The target is the ribonuclease VapC.

Target sequence: MSDPLLLDTCAVIWIANDEAISKESREAIAAALTADDPVYVSPISAWEVGLLAARRRISLRMSPEKWFDRLLGAPGLRLAEMSPNVLIASSFLPGETPADPADRIILATARELDLRIVTRDRRLLAYADSGYCRALAC

Starting nanobody, numbered sequentially rather than by an antibody scheme: EVQLVESGGGLVQPGRSLTLSCAASGFDSDVNPDGWYRQAPGKQRELVAAIWHTLPVYADSVKGRFTISRDNAKNSIYLQMNSLRPEDTALYYCAAKSARSGEYYWGQGTQVTVSS

Here is the predicted structure of the unmutated complex.
């Protein structure tokens, strides 16, 4: 059974750079696309990519704006809504939550839209293991 | 106006191969084809393969048999279809999605028929 997916920022970067992702993640993406379920990216990931590029923590072959536009132009990818409700909910997450605002917004987005997070961040995976959201290690 | 033109379809026997190509032309050279879809008679259009930046992704039904590739210099994408089966019979469409509007641009399609 396929689930709609939400990529965290690291997953977005690895996918965009054709870096190895797990077999399980590739299968989940293929299943979502076969079921005509979009794979979501959060607007907060655009902010994070811009910040990483500005601090020279990643190297992009084009402006961050064009880079992200090329990602959103890909069939099957869709920009997740970042409503005021999602943003407020990010401050009231249940359980032991990460301190990082972008991680909290990713978690709140996944919970609000009932999405499975594709991530390598062990803190996000641990949060999911506590039962508050669903995640898939990539 | 932007136009996507598919070619390479035809009638082939099961087990054979075809290569589809798609080129973009027109005023808006920033529209880039990034995916292949297909539609069999009486069925909904379905994604076959796409390129997410540099990562190819495939529908389960074609994984291991089809390969998508891109030539950025020619603003073209290709679909290498190996080990063709009768169920691959469909009208194959090239697709590009505008990041600005979310609108899809489609070609006219190229027919692939796999039959004994």
């Amino acid at each position: 059974m396929s689930d709609p997916l939400l990529l965290d920022t690291c997953a977005v970067i690895w996918i965009a750079n054709d870096e190895a992702i797990s077999k399980e993640s590739r299968e989940a993406i293929a299943a979502a696309l076969t079921a005509d379920d979009p794979v979501y990216v959060s607007p907060i990931s655009a902010w994070e990519v811009g910040l990483l590029a500005a601090r020279r923590r990643i190297s992009l072959r084009m402006s961050p704006e064009k880079w992200f536009d090329r990602l959103l132009g890909a069939p099957g990818l869709r920009l997740a809504e970042m409503s005021p409700n999602v943003l407020i909910a990010s401050s009231f997450l249940p359980g032991e939550t990460p301190a990082d605002p972008a991680d909290r917004i990713i978690l709140a987005t996944a919970r609000e839209l009932d999405l499975r997070i594709v991530t390598r961040d062990r803190r996000l995976l641990a949060y999911a293991d506590s039962g508050y959201c669903r995640a898939l290690a990539c | 106006e932007v136009q996507l033109v598919e070619s390479g379809g035809g009638l082939v026997q099961p087990g054979r191969s075809l290569t589809l190509s798609c080129a973009a032309s027109g005023f808006d050279s920033d529209v880039n084809p990034d995916g292949w879809y297909r539609q069999a008679p009486g069925k909904q259009r379905e994604l076959v393969a796409a390129i997410w930046h540099t990562l190819p992704v495939y529908a389960d039904s074609v994984k291991g048999r089809f390969t998508i590739s891109r030539d950025n210099a020619k603003n073209s994408i290709y679909l290498q279809m190996n080990s063709l089966r009768p169920e691959d019979t469909a009208l194959y469409y090239c697709a590009a999605k505008s990041a600005r509007s979310g609108e899809y641009y489609w070609g006219q399609g190229t027919q692939v028929t796999v039959s004994s």

All structures and binding effects described here are computed predictions, not measurements.

The Ala99→Asp substitution in the binder's CDR3 greatly reduces predicted affinity compared with the starting design, our first reference. Ala99 rests against the target's Asp69 and Leu72, whereas the mutant cannot be placed reliably on the target. A likely cause is repulsion, since the mutation brings a carboxylate next to that of Asp69. The reference keeps its alanine.

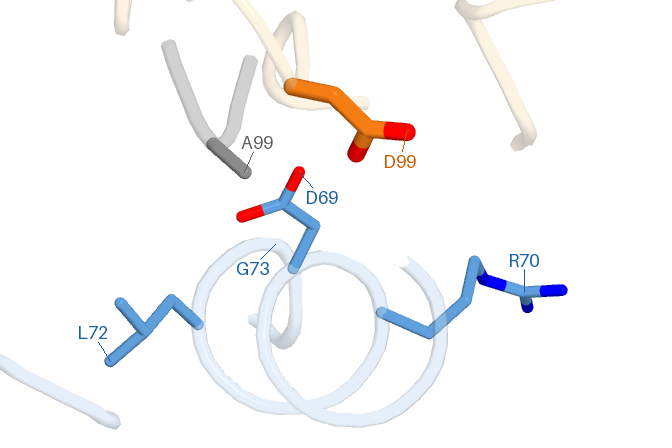
Ala99→Asp laid onto the reference's pose, with the old side chain in gray, the new one in orange, and target residues Asp69, Arg70, Leu72 and Gly73 in blue. In every panel, a dashed line is a polar contact in that particular model; a bond that most other predictions lack is treated as absent in the text.

Here is what Tyr58→Phe and Tyr104→Lys together do to this binder: they sharply lower its computed affinity. In the reference, Tyr58 of CDR2 only grazes the target's Ala30, while Tyr104 of CDR3 lies against the target's Pro75. The double mutant has no dependable bound structure and is set aside. Aromatic rings pack well on proline, so losing Tyr104 is a plausible cost, but this design cannot separate the two mutations.

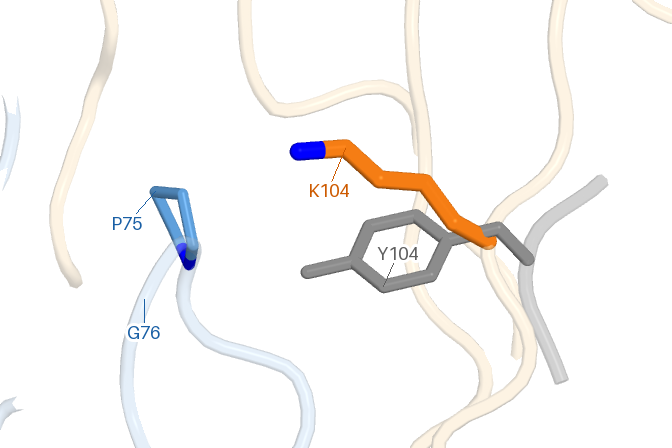
Tyr104→Lys beside the target's Pro75 and Gly76.

The Lys97→Phe variant's predicted affinity decreases steeply. Lys97, in CDR3, donates hydrogen bonds to the target backbone at Leu72 and Leu77 and touches Gly73. With phenylalanine, the binder's placement becomes uncertain. Backbone carbonyls near the end of a helix are good partners for an ammonium group, and a phenyl ring presumably cannot take over that role. Lys97 stays.

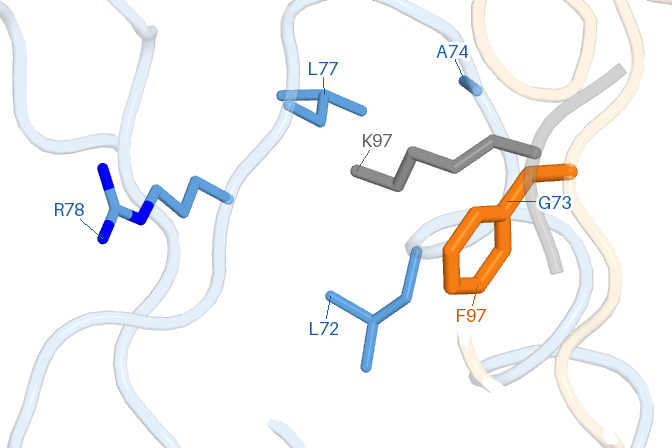
Lys97→Phe laid onto the reference's pose, with the target's Leu72, Gly73, Ala74 and Leu77.

With Tyr58→Asp in CDR2, the binder is expected to hold the target far more loosely. No trustworthy complex emerges, and the tyrosine's faint contact with the target's Ala30 does not explain so large an effect. The ring may support the nanobody's own structure, though that is conjecture. The mutation is dropped.

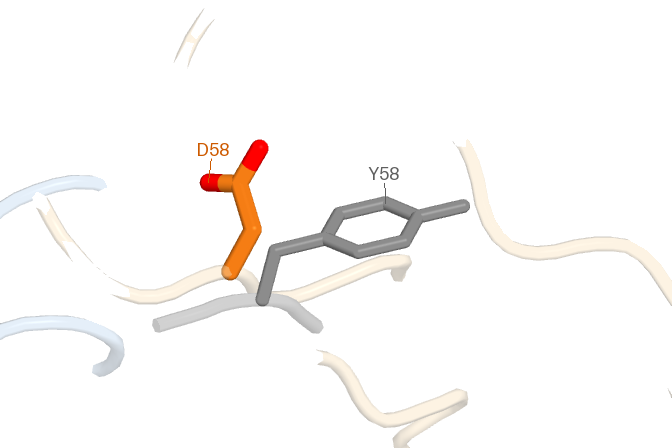
Tyr58→Asp, with no target residue near enough to be drawn.

The His53→Ala substitution in CDR2 reduces modelled affinity. His53 fits among the target's Ala16, Trp67, Arg70 and Leu71 and hydrogen-bonds to the Trp67 backbone. Alanine only skims this site, and the binder's Leu55 also loses its contact with the target's Ile15. A methyl group appears too small to fill the space, and the reference is unchanged.

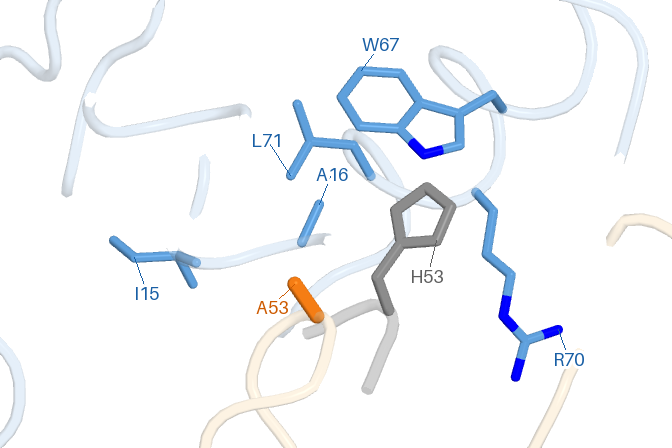
His53→Ala among the target's Ile15, Ala16, Trp67, Arg70 and Leu71.

Here is what Leu55→Lys does in CDR2: it lowers predicted affinity by a wide margin. Leu55 makes a hydrophobic contact with the target's Ile15, while the lysine variant has no well-defined binding mode. Lysine may give up that packing without finding a compensating interaction in this design, so it is not carried forward.

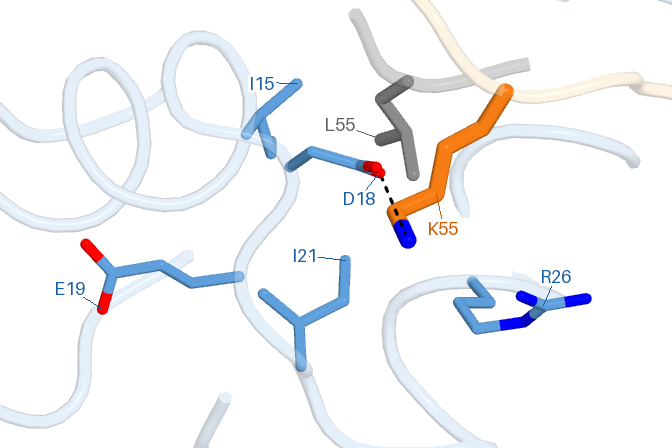
Leu55→Lys near the target's Ile15, Asp18, Glu19 and Arg26.

The Lys97→Met variant's computed affinity falls far below the reference's. Its position on the target is unresolved, as it is with phenylalanine. Methionine resembles lysine in shape and flexibility but cannot donate hydrogen bonds to the target's Leu72 and Leu77 backbone. Taken together, the two replacements suggest that this CDR3 position depends on its charged tip, and lysine is retained.

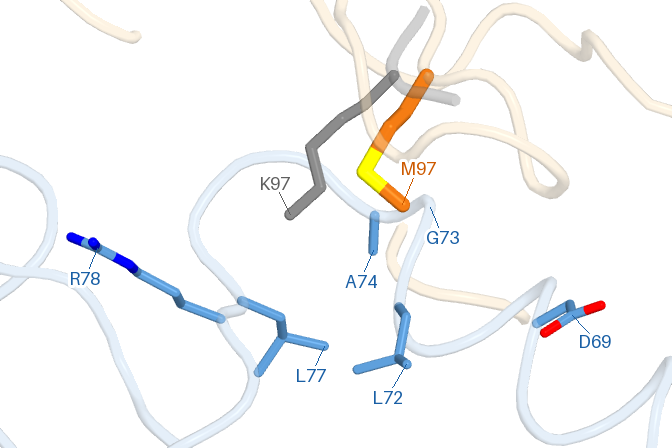
Lys97→Met laid onto the reference's pose, with the target's Leu72, Gly73, Leu77 and Arg78.

Once Pro56→Ser is introduced in CDR2, the binder is predicted to bind more loosely. Neither residue touches the target consistently, so the effect seems indirect. The binder's Thr54 gains contacts with the target's Asp18, and its Leu55 with the target's Arg26. However, binder residues Asp34, Tyr37 and His53 lose, respectively, a salt bridge to the target's Arg70, packing on its Pro75 and a hydrogen bond to its Trp67 backbone. Proline restricts the backbone and may hold the loop in a useful shape. It is kept.

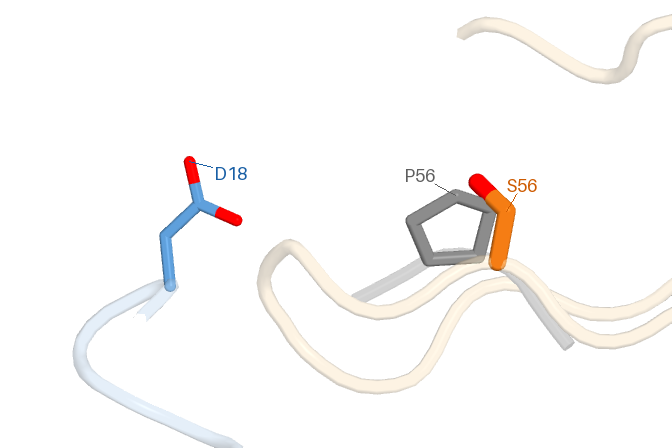
Pro56→Ser with the target's Asp18.

The Asn32→Gln substitution in CDR1 is roughly neutral for predicted affinity. Asn32 leans on the target's Arg70, whereas glutamine hardly engages it, and the binder's Asp34 loses its salt bridge to that arginine. The binder's Asp30 also comes near the like-charged target Asp69, while its Trp52 gains contact with the target's Gly76. These shifts do not clearly explain the even result. With no advantage to glutamine, Asn32 remains.

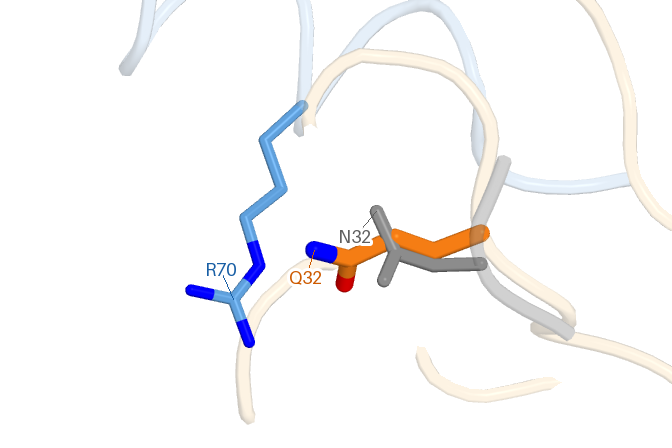
Asn32→Gln beside the target's Arg70.

Here is what Asp30→His does in CDR1: it raises modelled affinity. Asp30 has no lasting contact with the target, but histidine forms a hydrogen bond to the target's Asp69. The gain probably comes from offering this acidic residue a donor and removing a negative charge from its neighborhood. This design becomes the reference.

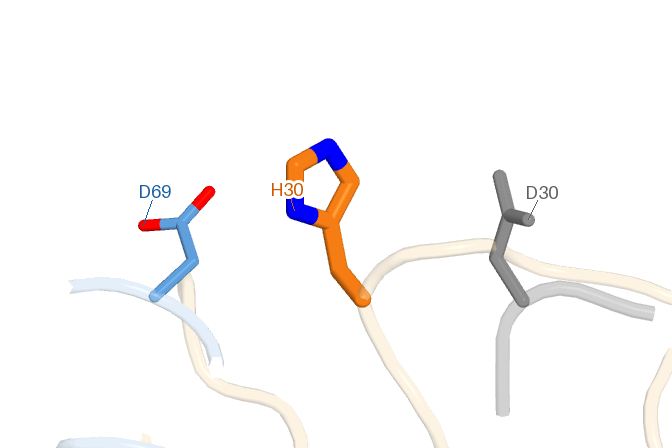
Asp30→His beside the target's Asp69, with the earlier binder laid onto the new pose.

The Tyr104→His variant's expected affinity decreases greatly. In the current reference, this CDR3 tyrosine covers the target's Pro75 and hydrogen-bonds to the Gly76 backbone. The histidine variant gives no credible bound arrangement, perhaps because its smaller, more polar ring cannot do both jobs. This agrees with the earlier double mutant containing Lys104, and Tyr104 stays.

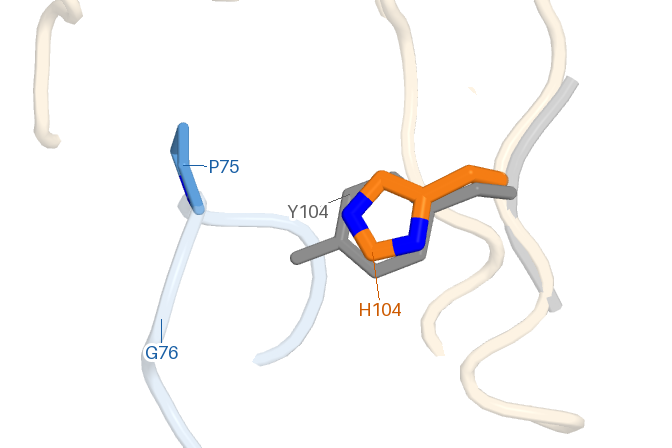
Tyr104→His next to the target's Pro75 and Gly76.

With Val57→Trp in CDR2, the binder is computed to bind less tightly. Valine touches the target's Leu33, and tryptophan reaches Ala30 as well. The binder's His30 and Asn72 also gain contacts with the target's Asp69 and Arg70, respectively. Yet the binder's Asp34 and Tyr37 come away from target Pro75, and its Leu47 from target Leu33. The bulky indole seems to gain local contact at the expense of the wider fit, so valine is retained.

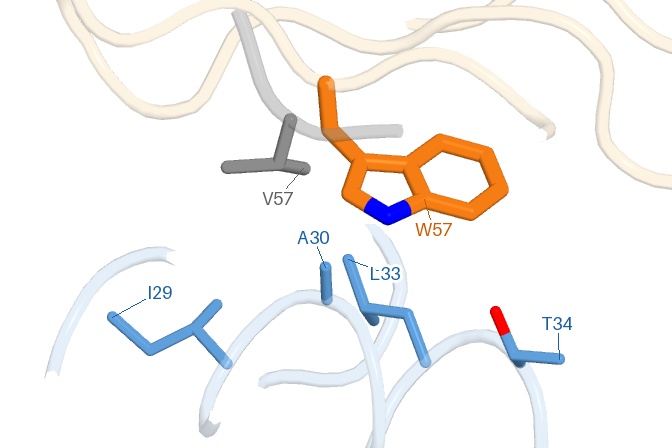
Val57→Trp against the target's Ile29, Ala30, Leu33 and Thr34.

The Ala99→Ser substitution in CDR3 enhances predicted affinity. Serine preserves alanine's packing against the target's Asp69 and Leu72 and adds a hydrogen bond to Asp69. Compare the aspartate tried here earlier: both residues are polar, but a neutral hydroxyl can donate to a carboxylate that would repel another acid, which likely explains their opposite effects. Ser99 joins His30 in the reference.

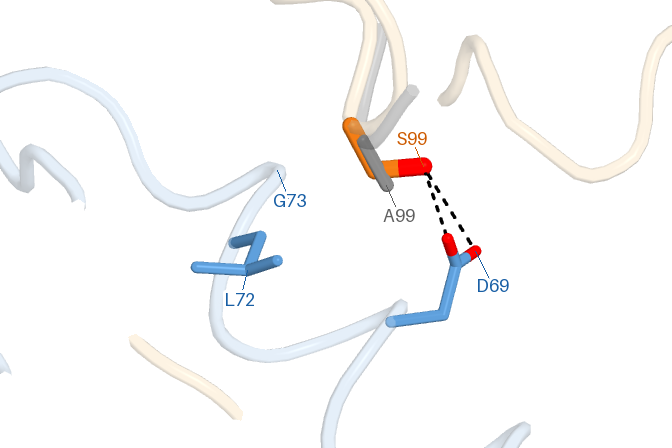
Ala99→Ser with the target's Asp69, Leu72 and Gly73.

Here is what His30→Asn does to this binder: it lowers computed affinity. The hydrogen bond from this CDR1 position to the target's Asp69 gives way to a marginal touch, and the binder's Thr54 loses its hydrogen bond to the target's Asp18 backbone. Asparagine is also a donor, so histidine's advantage may lie in reach or geometry. His30 is kept.

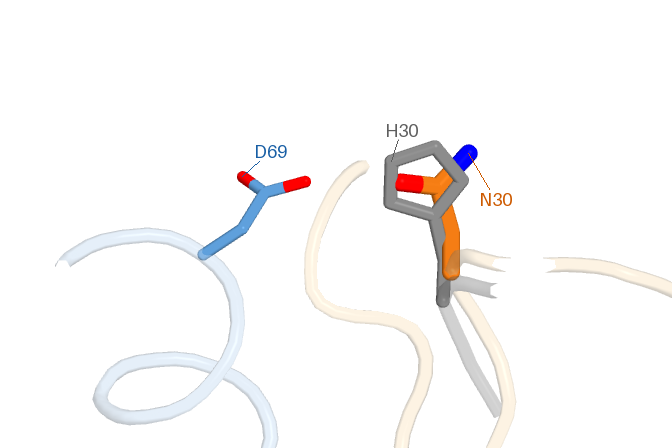
His30→Asn near the target's Asp69.

For the variant with both His53→Val and Thr54→Asp in CDR2, predicted affinity increases. Val53 still packs against the target's Trp67, Arg70 and Leu71, though it lacks histidine's Ala16 contact and backbone hydrogen bond. Asp54 trades threonine's hydrogen bonds to the target backbone at Ala16 and Asp18 for a salt bridge with the target's Arg61. The binder's Asp60 also gains contact with target Ala30. The new charge pair is an attractive explanation, but neither mutation is tested alone, so the credit cannot be divided. Both enter the reference.

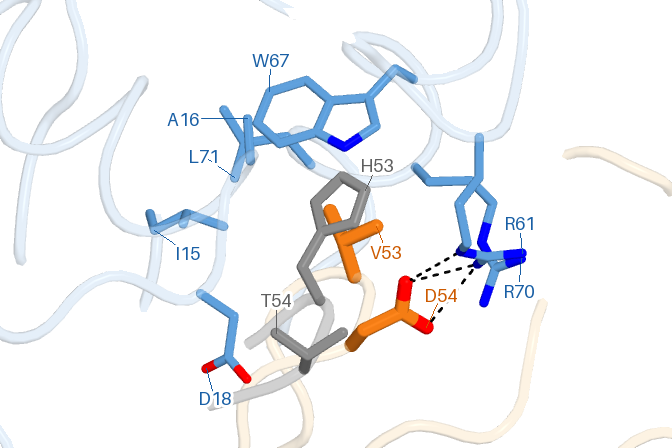
His53→Val and Thr54→Asp among the target's Ala16, Asp18, Arg61, Trp67, Arg70 and Leu71.

Once Val53→Met is introduced, the binder is expected to bind more loosely. Methionine keeps valine's partners and adds the target's Ala16, and the binder's Leu47 and Trp52 gain packing too. Meanwhile, the binder's Asn32 loses its packing on target Arg70, its Asp34 the salt bridge to that arginine, and its Tyr37 the contact with target Pro75. The longer side chain may shift the binder away from these partners. Val53 remains.

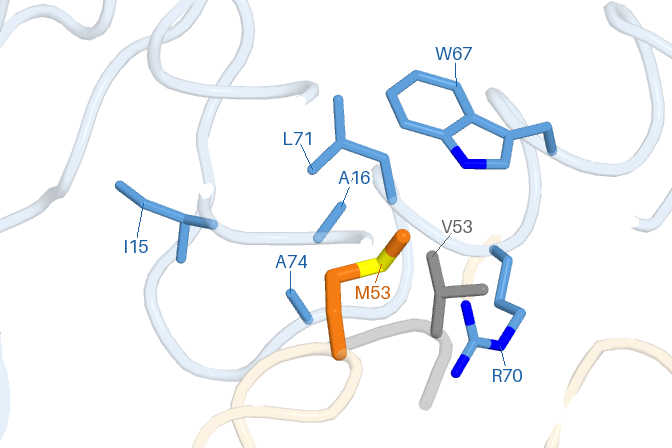
Val53→Met surrounded by the target's Ala16, Trp67, Arg70 and Leu71.

The Leu55→Arg substitution in CDR2 enhances modelled affinity. Arginine keeps the contacts that leucine now makes with the target's Trp14 and Ile15, hydrogen-bonds to the Trp14 backbone, and lies against Asp18, forming a salt bridge. The binder's Trp52 also gains contact with target Trp14. Given lysine's poor showing here, positive charge alone seems insufficient. Arginine's longer reach and broad guanidinium group may matter, but so may the background, since positions 53 and 54, among others, have changed. This design is the new reference.

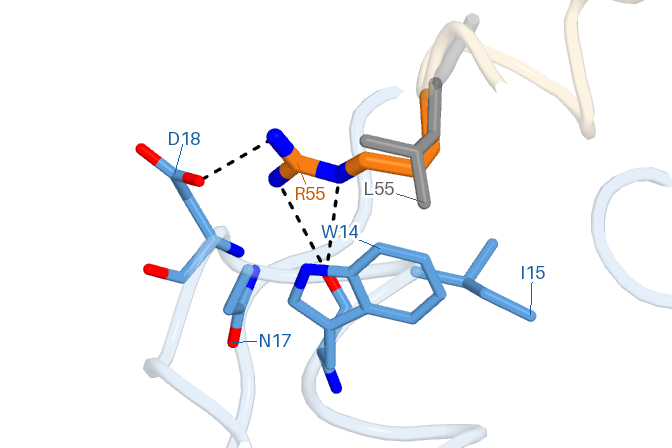
Leu55→Arg with the target's Trp14, Ile15, Asn17 and Asp18.

Here is what Ala50→Ile does in CDR2: it lowers predicted affinity severely. Alanine sits against the target's Pro75, and isoleucine touches Leu33 as well, while the binder's Leu47, Trp52 and Val53 pick up packing. As with Met53, however, the binder's Asn32 and Asp34 lose their interactions with target Arg70, and its Tyr37 leaves target Pro75. The branched side chain probably acts as a wedge where the surfaces already meet closely. Alanine is retained.

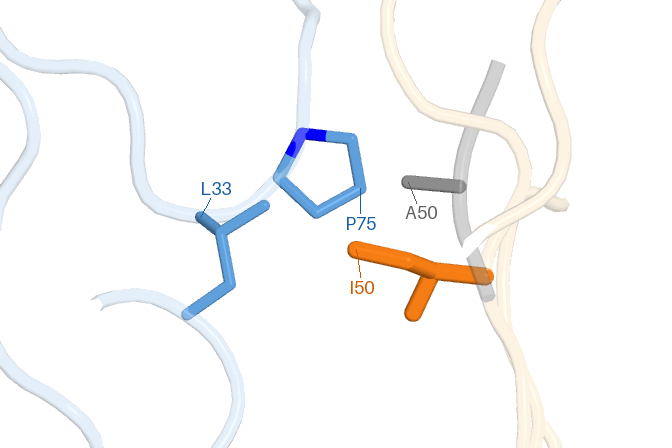
Ala50→Ile beside the target's Leu33 and Pro75.

The best design overall carries Asp30→His, His53→Val, Thr54→Asp, Leu55→Arg and Ala99→Ser. Its interface is modelled with confidence, and it is predicted to bind far better than the starting nanobody.

Final sequence: EVQLVESGGGLVQPGRSLTLSCAASGFDSHVNPDGWYRQAPGKQRELVAAIWVDRPVYADSVKGRFTISRDNAKNSIYLQMNSLRPEDTALYYCAAKSSRSGEYYWGQGTQVTVSS

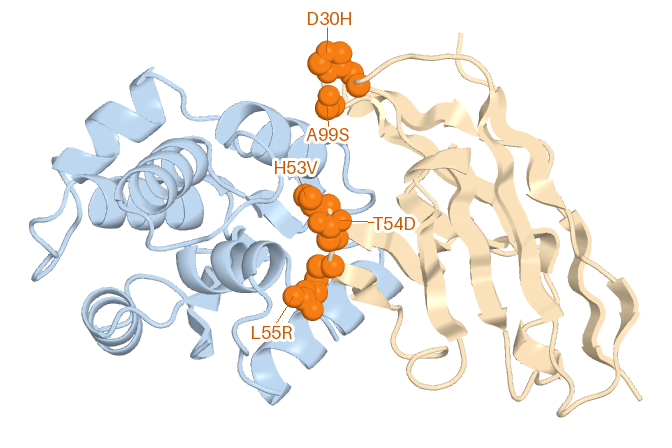
The whole final complex, with the target in pale blue, the binder in pale orange and the side chains that differ from the start as orange spheres.

Against VapC, the predictions favor a closely fitted hydrophobic center with well-matched polar groups around it. The binder's Trp52, never itself mutated, lies among the target's Trp14, Ile15, Ile29, Leu33, Ala74 and Leu77. Nearby binder positions do best with compact side chains: alanine at 50, valine at 57 and, together with Asp54, valine at 53. Tyrosine is favored at 104, over the target's Pro75, and lysine at 97, facing the target backbone from Leu72 to Leu77. Pro56 and Tyr58 also appear worth preserving in the binder despite having little direct contact.

Among the polar sites, the target's Asp69 is best served by hydrogen-bond donors, histidine at binder position 30 and serine at 99, and acids are disfavored at both. The target's Asp18 pairs with arginine at 55, and its Arg61 with aspartate at 54. The predictions also argue against shrinking position 53 to alanine and against Ile50, Met53 or Trp57. Each of those larger residues adds local contacts, yet lowers predicted affinity while disturbing the binder's Asp34 and Tyr37, which meet the target at Arg70 and Pro75.